The binder covered a surface formed by the target's N-terminus and first helix, a loop leading into a later helix, and a second loop further along the chain. The target was a tetratricopeptide repeat protein from Gimesia, possibly a single domain of it, and the binder was a 112-residue nanobody, numbered sequentially. All structures were computer models, and effects on binding were predicted from them rather than measured.

Target sequence: MPGVEFAARKAVALAGLGKLDEALTVMEPFSDPSKIPHWLYLSRLADVYETGGELERSLECRAQAYEADIGNSALQLSYANALLRMDRDLQRAGQLVEELEQQKLSDQQETILPLVKGLLELNRGNYREAVNQCTEAVNRLKPYVANQAYSRLYADNARAYTAIALAELGEMEEAERLFQSALPRLEALKSKRTIERYQQAVQRSQT

Starting nanobody: EVQLVESGGGLVQAGGSLRLSCVASGINIKNNLMAWYRQPPGNERDWVATIYDGNPSYADSVKGRFTVSRDNAKNTLYLQMNSLEPEDTATYYCWDDKNGIWGQGTLVTVSS

This is the structural model for those sequences.
């Protein structure tokens, strides 16, 4: 019998093909909290909804997962990232980052934390600090990008956030170079909000 | 050959303690979602505890009494069971989610 992580990958793939109902059916056997931790089910369900374009339902699932296992650093990280990507509840996202900074993190979480901190600072309007944090994220991800798809995704997001911050700072040549390097994956994943944020930052800098 | 081998089960009186071990061979369990399940006589296999990415989680019925841990150097998953109750009587199984494999099980019997 496949485990929950394999089922979740299949469900995410189905959701990406526009088959959300089939994806949810794949996940249904794991909804029983006597069979797996309920936070794990909710966390993977959030990934399925996000890929399926149901962003509000995804965020609700991440909030519920966080509440189901307080102190779980993986949940704190994914919830903070989701809030920040949707530009929601900046105070809550800041609290989650503070909680993360107080905990012992896995190597993977240490690699990704600067990306989340960079996005937090970007949403706060602290553009230079956003550049610093997102640059750190790219550096930490660099050893993994050749062989790991999720690391390539995170690095492209970090480059896009850096580009947005640089555009806000008026450093347009470097901003455009970085954004163009990330753009193909952003388009393939239909990351409309990130692309729109960059376009708006460029408009603002042009006065 | 890929396998999980549980040990440490046995007969214990209510209120007692046991430590279960699950030794993995043929795979590296570092960073895997690893879990303990139990199957009471005549019942389905129920989740007991999970450890993933450094975070343990527990079923409500065992929270505060059981502790799951992992020793990466020994490629071994542990379940420390304290304050055992007759309701904890079951065959305990180790599960590796990444590879989709079970151990053979180890029987725990808690007498009243």
């Amino acid at each position: 019998m496949p485990g929950v992580e394999f089922a979740a990958r299949k469900a995410v793939a189905l959701a990406g093909l526009g088959k959300l109902d089939e994806a949810l059916t794949v996940m249904e056997p794991f909804s029983d909290p006597s069979k797996i931790p309920h936070w794990l089910y909710l966390s993977r369900l959030a990934d399925v909804y996000e890929t399926g374009g149901e962003l509000e339902r995804s965020l609700e699932c991440r909030a519920q997962a966080y509440e189901a296992d307080i102190g779980n650093s993986a949940l704190q990280l994914s919830y903070a990232n989701a809030l920040l990507r949707m530009d929601r509840d900046l105070q809550r996202a800041g609290q989650l980052v503070e909680e993360l900074e107080q905990q012992k993190l896995s190597d993977q979480q240490e690699t990704i934390l600067p990306l989340v901190k960079g996005l937090l600072e970007l949403n706060r309007g602290n553009y230079r600090e956003a550049v610093n944090q997102c640059t750190e994220a790219v550096n930490r991800l660099k050893p993994y990008v050749a062989n790991q798809a999720y690391s390539r995704l995170y690095a492209d997001n970090a480059r896009a956030y850096t580009a947005i911050a640089l555009a806000e700072l008026g450093e347009m040549e470097e901003a455009e170079r970085l954004f163009q390097s990330a753009l193909p994956r952003l388009e393939a994943l239909k990351s409309k909000r990130t692309i729109e944020r960059y376009q708006q930052a460029v408009q603002r800098s042009q006065t | 050959e890929v396998q999980l081998v549980e040990s440490g089960g046995g007969l214990v009186q209510a209120g007692g303690s046991l430590r279960l071990s699950c030794v993995a061979s043929g795979i590296n369990i570092k960073n895997n979602l690893m879990a303990w399940y139990r199957q009471p006589p005549g019942n389905e296999r129920d989740w007991v505890a999970t450890i993933y990415d450094g975070n343990p989680s527990y079923a409500d019925s065992v929270k505060g009494r059981f502790t799951v841990s992992r020793d990466n150097a020994k490629n071994t998953l542990y379940l420390q069971m304290n304050s055992l109750e007759p309701e904890d009587t079951a065959t305990y199984y180790c599960w590796d989610d990444k590879n989709g494999i079970w151990g053979q099980g180890t029987l725990v019997t808690v007498s009243s």

Initially, binder framework residues Y37 and E44 to W47 gathered around target K35, with E44 and D46 forming salt bridges to it. CDR2 lay against target P37, W39 and N72, and CDR3 met the start of the first helix.

After D53->L in CDR2, the binder showed a large loss in predicted affinity relative to the starting design. The aspartate had hydrogen-bonded to target S106 and Q109, which a leucine side chain cannot do. The variant could not be placed reliably, leaving the cause uncertain.

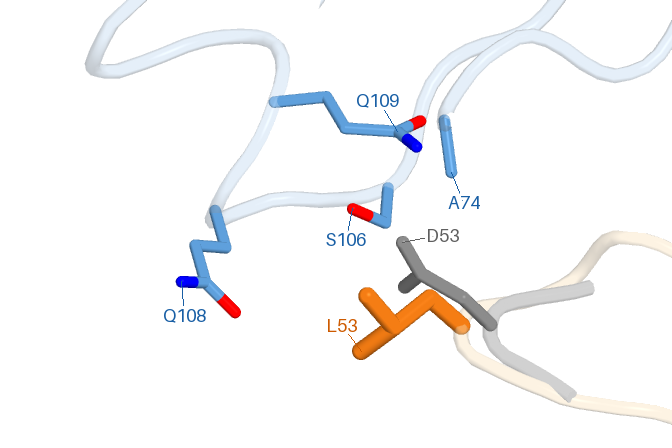
D53->L near target S106 and Q109, with the old side chain gray, the new one orange and target residues blue. Here and below, any dashes link polar atoms that lie close in one sampled model; some don't hold up in repeat predictions, and the text doesn't count them.

Following T50->L in CDR2, the complex showed improved predicted binding, and this variant became the current lead. Both residues rested on target P37, but the larger, nonpolar leucine probably suited the proline ring better. Binder L33 also gained contact with target E5, and binder W47 added contacts with target P33 and S34.

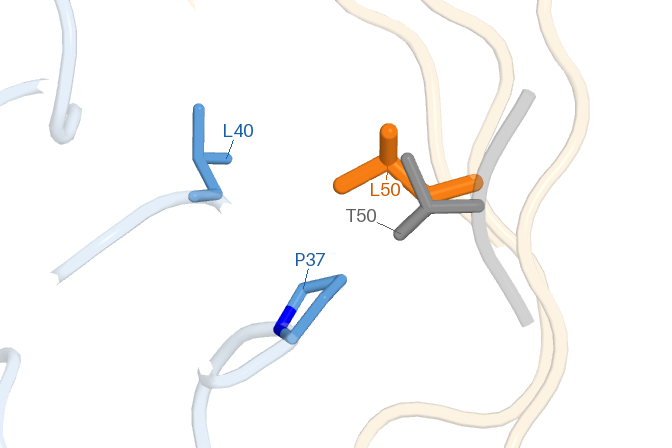
T50->L beside target P37 and L40.

The CDR3 substitution D97->Y greatly worsened modelled binding. Aspartate had hydrogen-bonded to the backbone of target V4 and E5, at a helix start, where free amide groups typically welcome a carboxylate. The tyrosine variant yielded no dependable binding geometry.

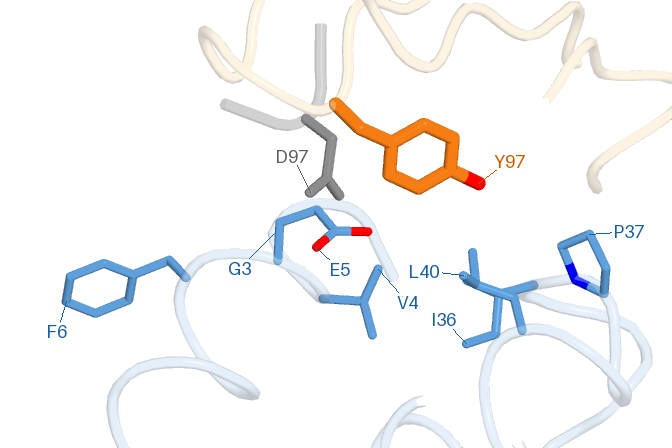
D97->Y near target G3, V4 and E5.

There was reason to expect that L33->Y/N55->Y made binding weaker. In CDR1, residue 33 kept target L40 but exchanged E5 for V4. In CDR2, residue 55 stayed against target N72 and gained a hydrogen bond to D69. Neither substitution could be blamed individually.

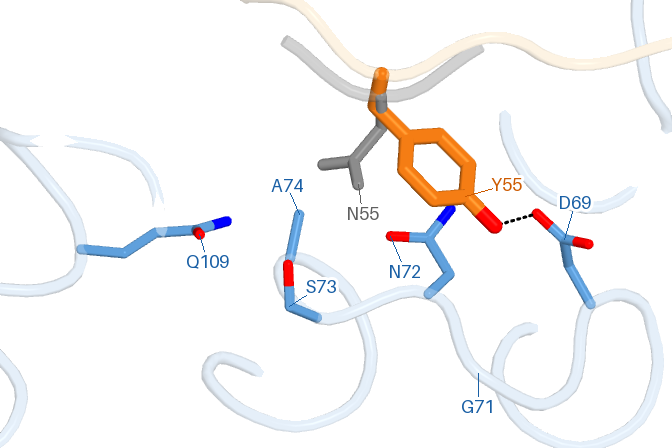
N55->Y near target D69, N72 and S73.

After Y52->Q in CDR2, predicted affinity fell below that of the current lead. Tyrosine had hydrogen-bonded to target R44, whereas glutamine only grazed target E5, W39, L40 and R44, apparently replacing that bond with nothing firm.

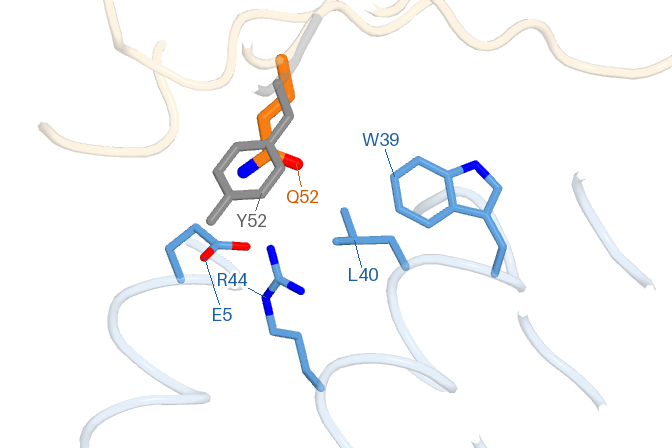
Y52->Q among target E5, W39, L40 and R44.

Following G100->E in CDR3, computed binding improved, and the substitution joined L50 in the current lead. Glycine had made no lasting contact. Glutamate lay against target P2 and G3 and hydrogen-bonded to the G3 backbone, plausibly securing the N-terminal segment. Binder D53 also gained a backbone hydrogen bond to target Q109.

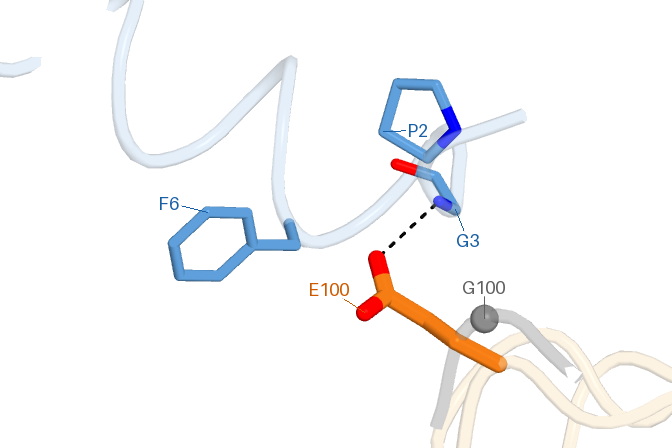
G100->E beside target P2, G3 and F6.

The substitution L33->F sharply worsened predicted binding. Leucine had touched both target E5 and L40, while phenylalanine retained only L40. Tyrosine had also lost E5, suggesting that an aromatic ring fitted this space poorly.

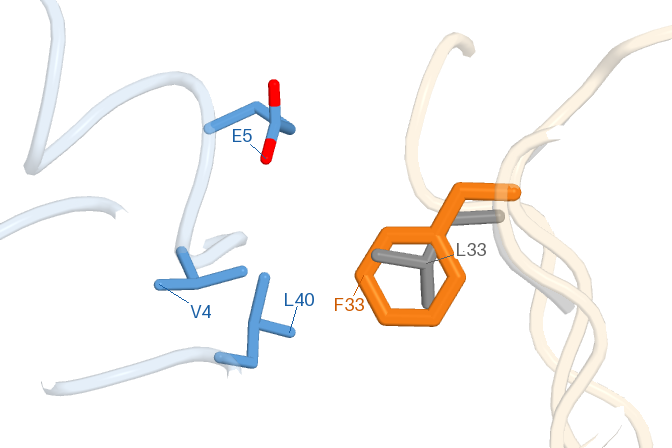
L33->F near target V4, E5 and L40.

D97->M was expected to make binding much weaker. Methionine still touched target V4 and E5 but formed neither backbone hydrogen bond, so removing a negative charge near E5 apparently did not compensate. Binder L33 and Y52 also lost their respective contacts with target E5 and R44.

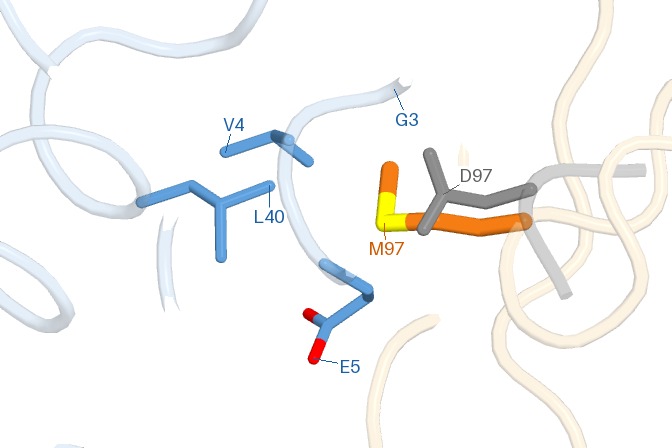
D97->M near target G3, V4 and E5.

After E100->D, the binder showed a large drop in computed affinity. Aspartate preserved the charge and the contact with target P2, but lost both the packing and the hydrogen bond at G3. Being one methylene shorter, it probably lacked the reach.

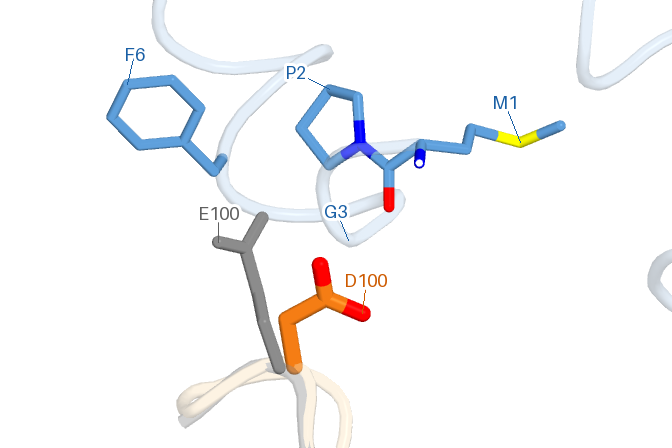
E100->D beside target M1, P2, G3 and F6.

Following W95->L in CDR3, the complex showed impaired predicted binding. Tryptophan had only brushed target M1 and G3, and leucine made no persistent contact. Binder E100 shifted its packing from target G3 to F6, and binder S57 lost its hydrogen bond to target D69, suggesting an indirect, supporting role for the large ring.

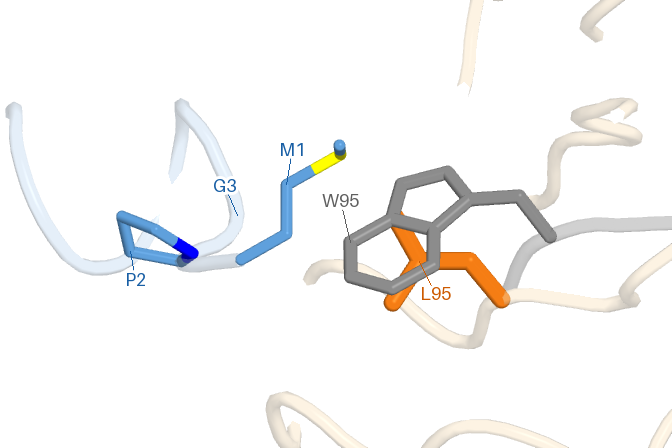
W95->L near target M1, P2 and G3.

The substitution D97->H greatly worsened computed binding. Histidine lay loosely by target V4, E5 and I36 without aspartate's backbone hydrogen bonds, and binder E100 lost target P2. As with tyrosine and methionine, the result pointed to a need for a compact acceptor at the helix start.

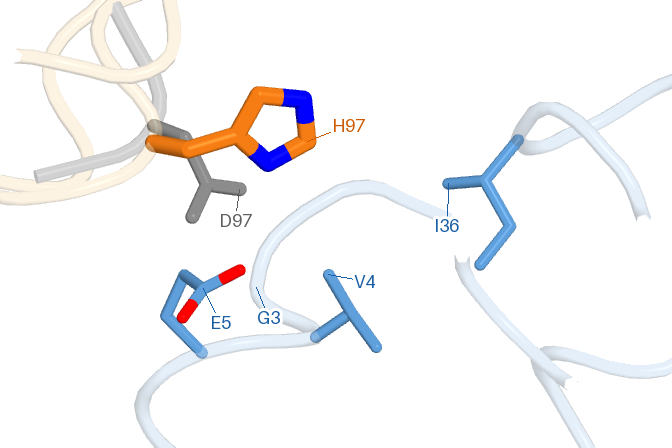
D97->H near target V4, E5 and I36.

There was reason to expect that K98->A in CDR3 made binding neither stronger nor weaker, and it was not retained. Neither residue engaged the target steadily. The backbone hydrogen bond from binder D53 to target Q109 disappeared without evident cost.

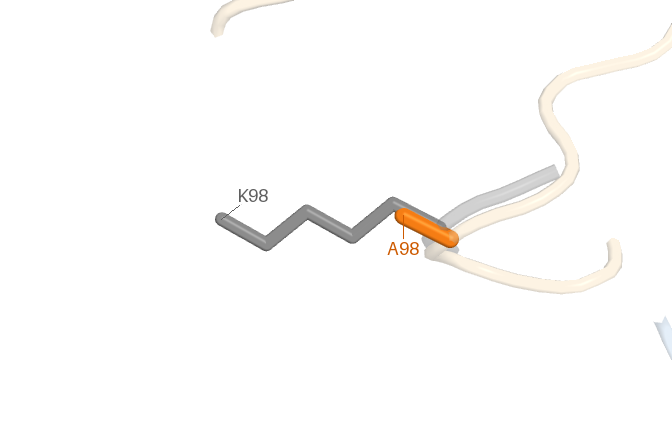
K98->A, with no target residue close enough to be drawn.

After W95->V, predicted affinity fell far below that of the current lead. Valine touched target P2, and binder Y37 and D97 gained N-terminal contacts, but binder E100 lost its packing on target P2 and its bond to G3. Like leucine, the smaller residue seemed to disturb how CDR3 met this segment.

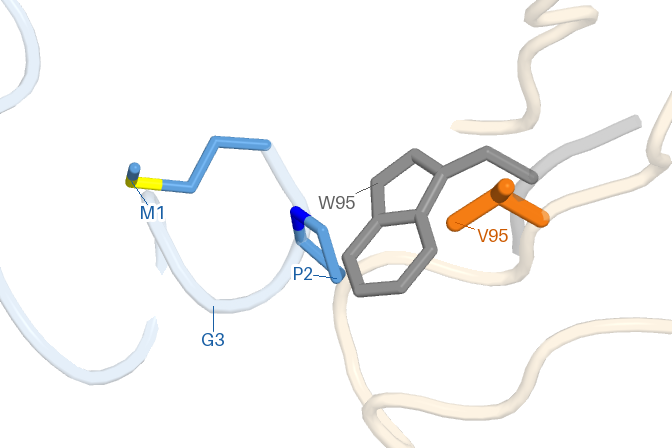
W95->V near target M1, P2 and G3.

Following Y52->L/P56->R in CDR2, modelled binding was essentially unchanged, and the pair was not kept. Leucine gave up the hydrogen bond to target R44 and only skimmed that area, while arginine found no steady partner. Binder D53 also lost bonds to target S106 and Q109. The contacts did not explain why these losses were tolerated.

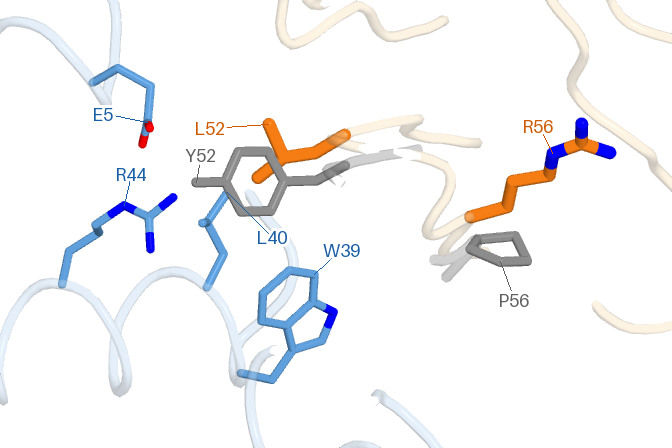
Y52->L/P56->R with target E5, W39, L40 and R44.

The CDR2 substitution S57->L severely worsened predicted binding. The serine had hydrogen-bonded to target W39 and D69. Leucine has no hydroxyl and may have been too bulky, although no reliable model of the complex emerged to confirm this.

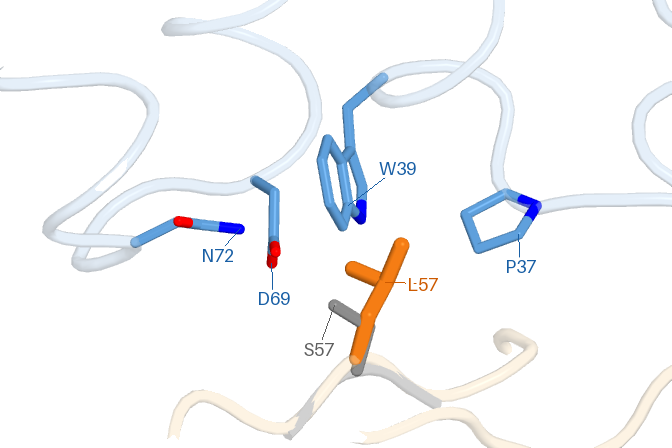
S57->L, laid onto the earlier design's pose, near target P37, W39 and D69.

Y52->D/S57->G was expected to make binding far weaker. The pair removed the side chains that had hydrogen-bonded to target R44, W39 and D69, and the variant had no trustworthy placement. This was consistent with a need for serine at position 57, but did not isolate it.

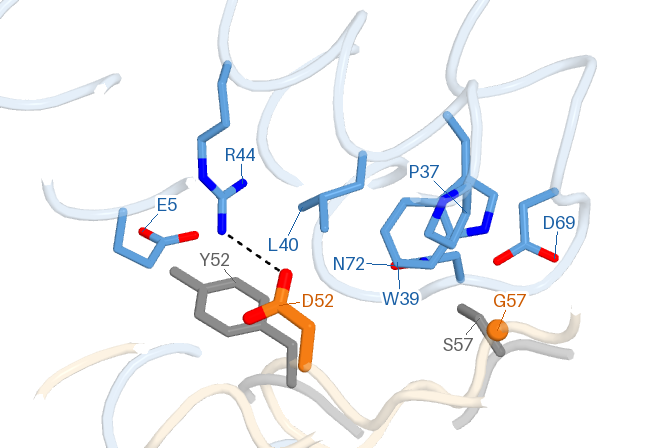
Y52->D/S57->G with target W39, R44 and D69.

After Y52->I/N55->R, the binder showed a gain in predicted affinity and became the current lead. Isoleucine exchanged the bond to target R44 for nonpolar contact with W39. Arginine gave up asparagine's bonds to target S73 but stayed against N72, formed a salt bridge with D69 and hydrogen-bonded to the backbone of I70 and G71. Its long, cationic side chain plausibly suited this acidic loop, though the gain belonged to the pair. Elsewhere, binder D46 gained a bond to target S34, while binder L33 lost target L40 and binder D53 lost bonds to target S106 and Q109.

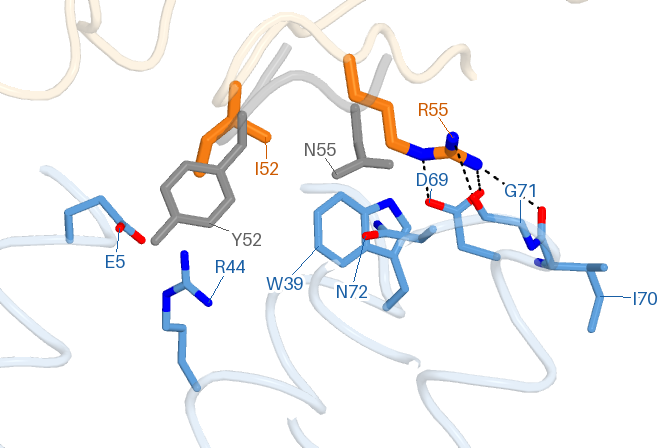
Y52->I/N55->R with target W39, D69, I70, G71 and N72.

Following E100->M, computed binding was about the same, and glutamate was retained. Methionine lost the hydrogen bond to target G3 but lay against P2 and F6. Together with the glycine and aspartate results, this suggested that reach mattered more than charge.

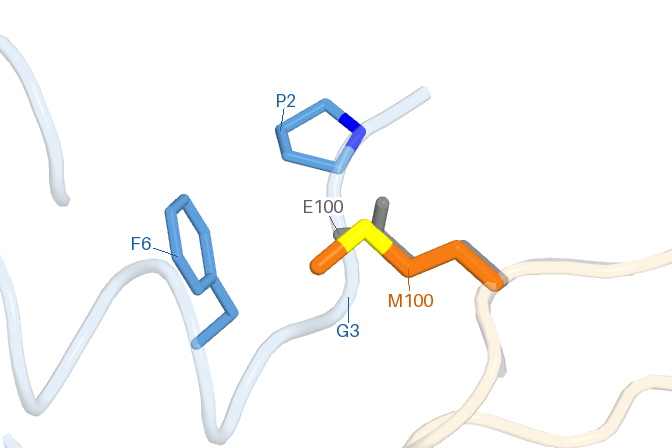
E100->M beside target P2, G3 and F6.

The best design overall carried T50->L/Y52->I/N55->R/G100->E. Its interface was modelled with confidence, and its predicted binding was far better than that of the starting nanobody.

Final nanobody: EVQLVESGGGLVQAGGSLRLSCVASGINIKNNLMAWYRQPPGNERDWVALIIDGRPSYADSVKGRFTVSRDNAKNTLYLQMNSLEPEDTATYYCWDDKNEIWGQGTLVTVSS

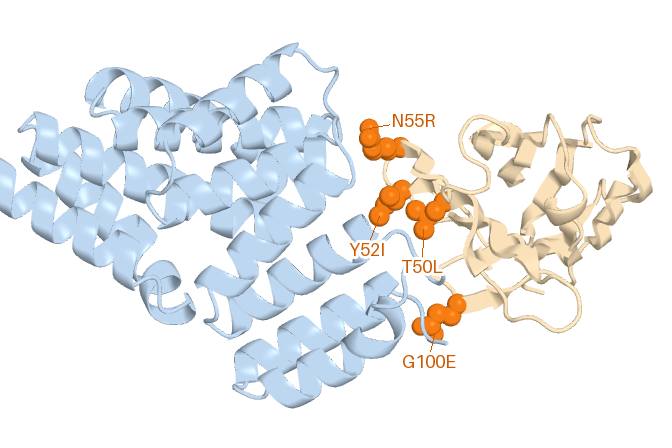
The whole final complex, with the target pale blue, the binder pale orange and side chains that differ from the start as orange spheres.

Overall, the predictions favored a binder that held the target's N-terminal region with an aspartate at position 97, bonded to the backbone of target V4 and E5, and a long side chain at position 100, reaching target P2. In CDR2 they favored leucine at 50 on target P37, a small hydroxyl at 57 bonded to target W39 and, as a pair, isoleucine at 52 on W39 with arginine at 55 against the target's D69 loop. The framework contacts around target K35, including the salt bridges from binder E44 and D46 and the packing of binder W47, persisted but were never varied.

The predictions disfavored aromatic rings at binder position 33, bulky replacements at 57 or 97, glutamine at 52, aspartate at 100, and smaller aliphatic residues in place of W95, despite its light contact. Leucine at 53 was also strongly disfavored in the starting design, although D53 made no steady contact in the final interface.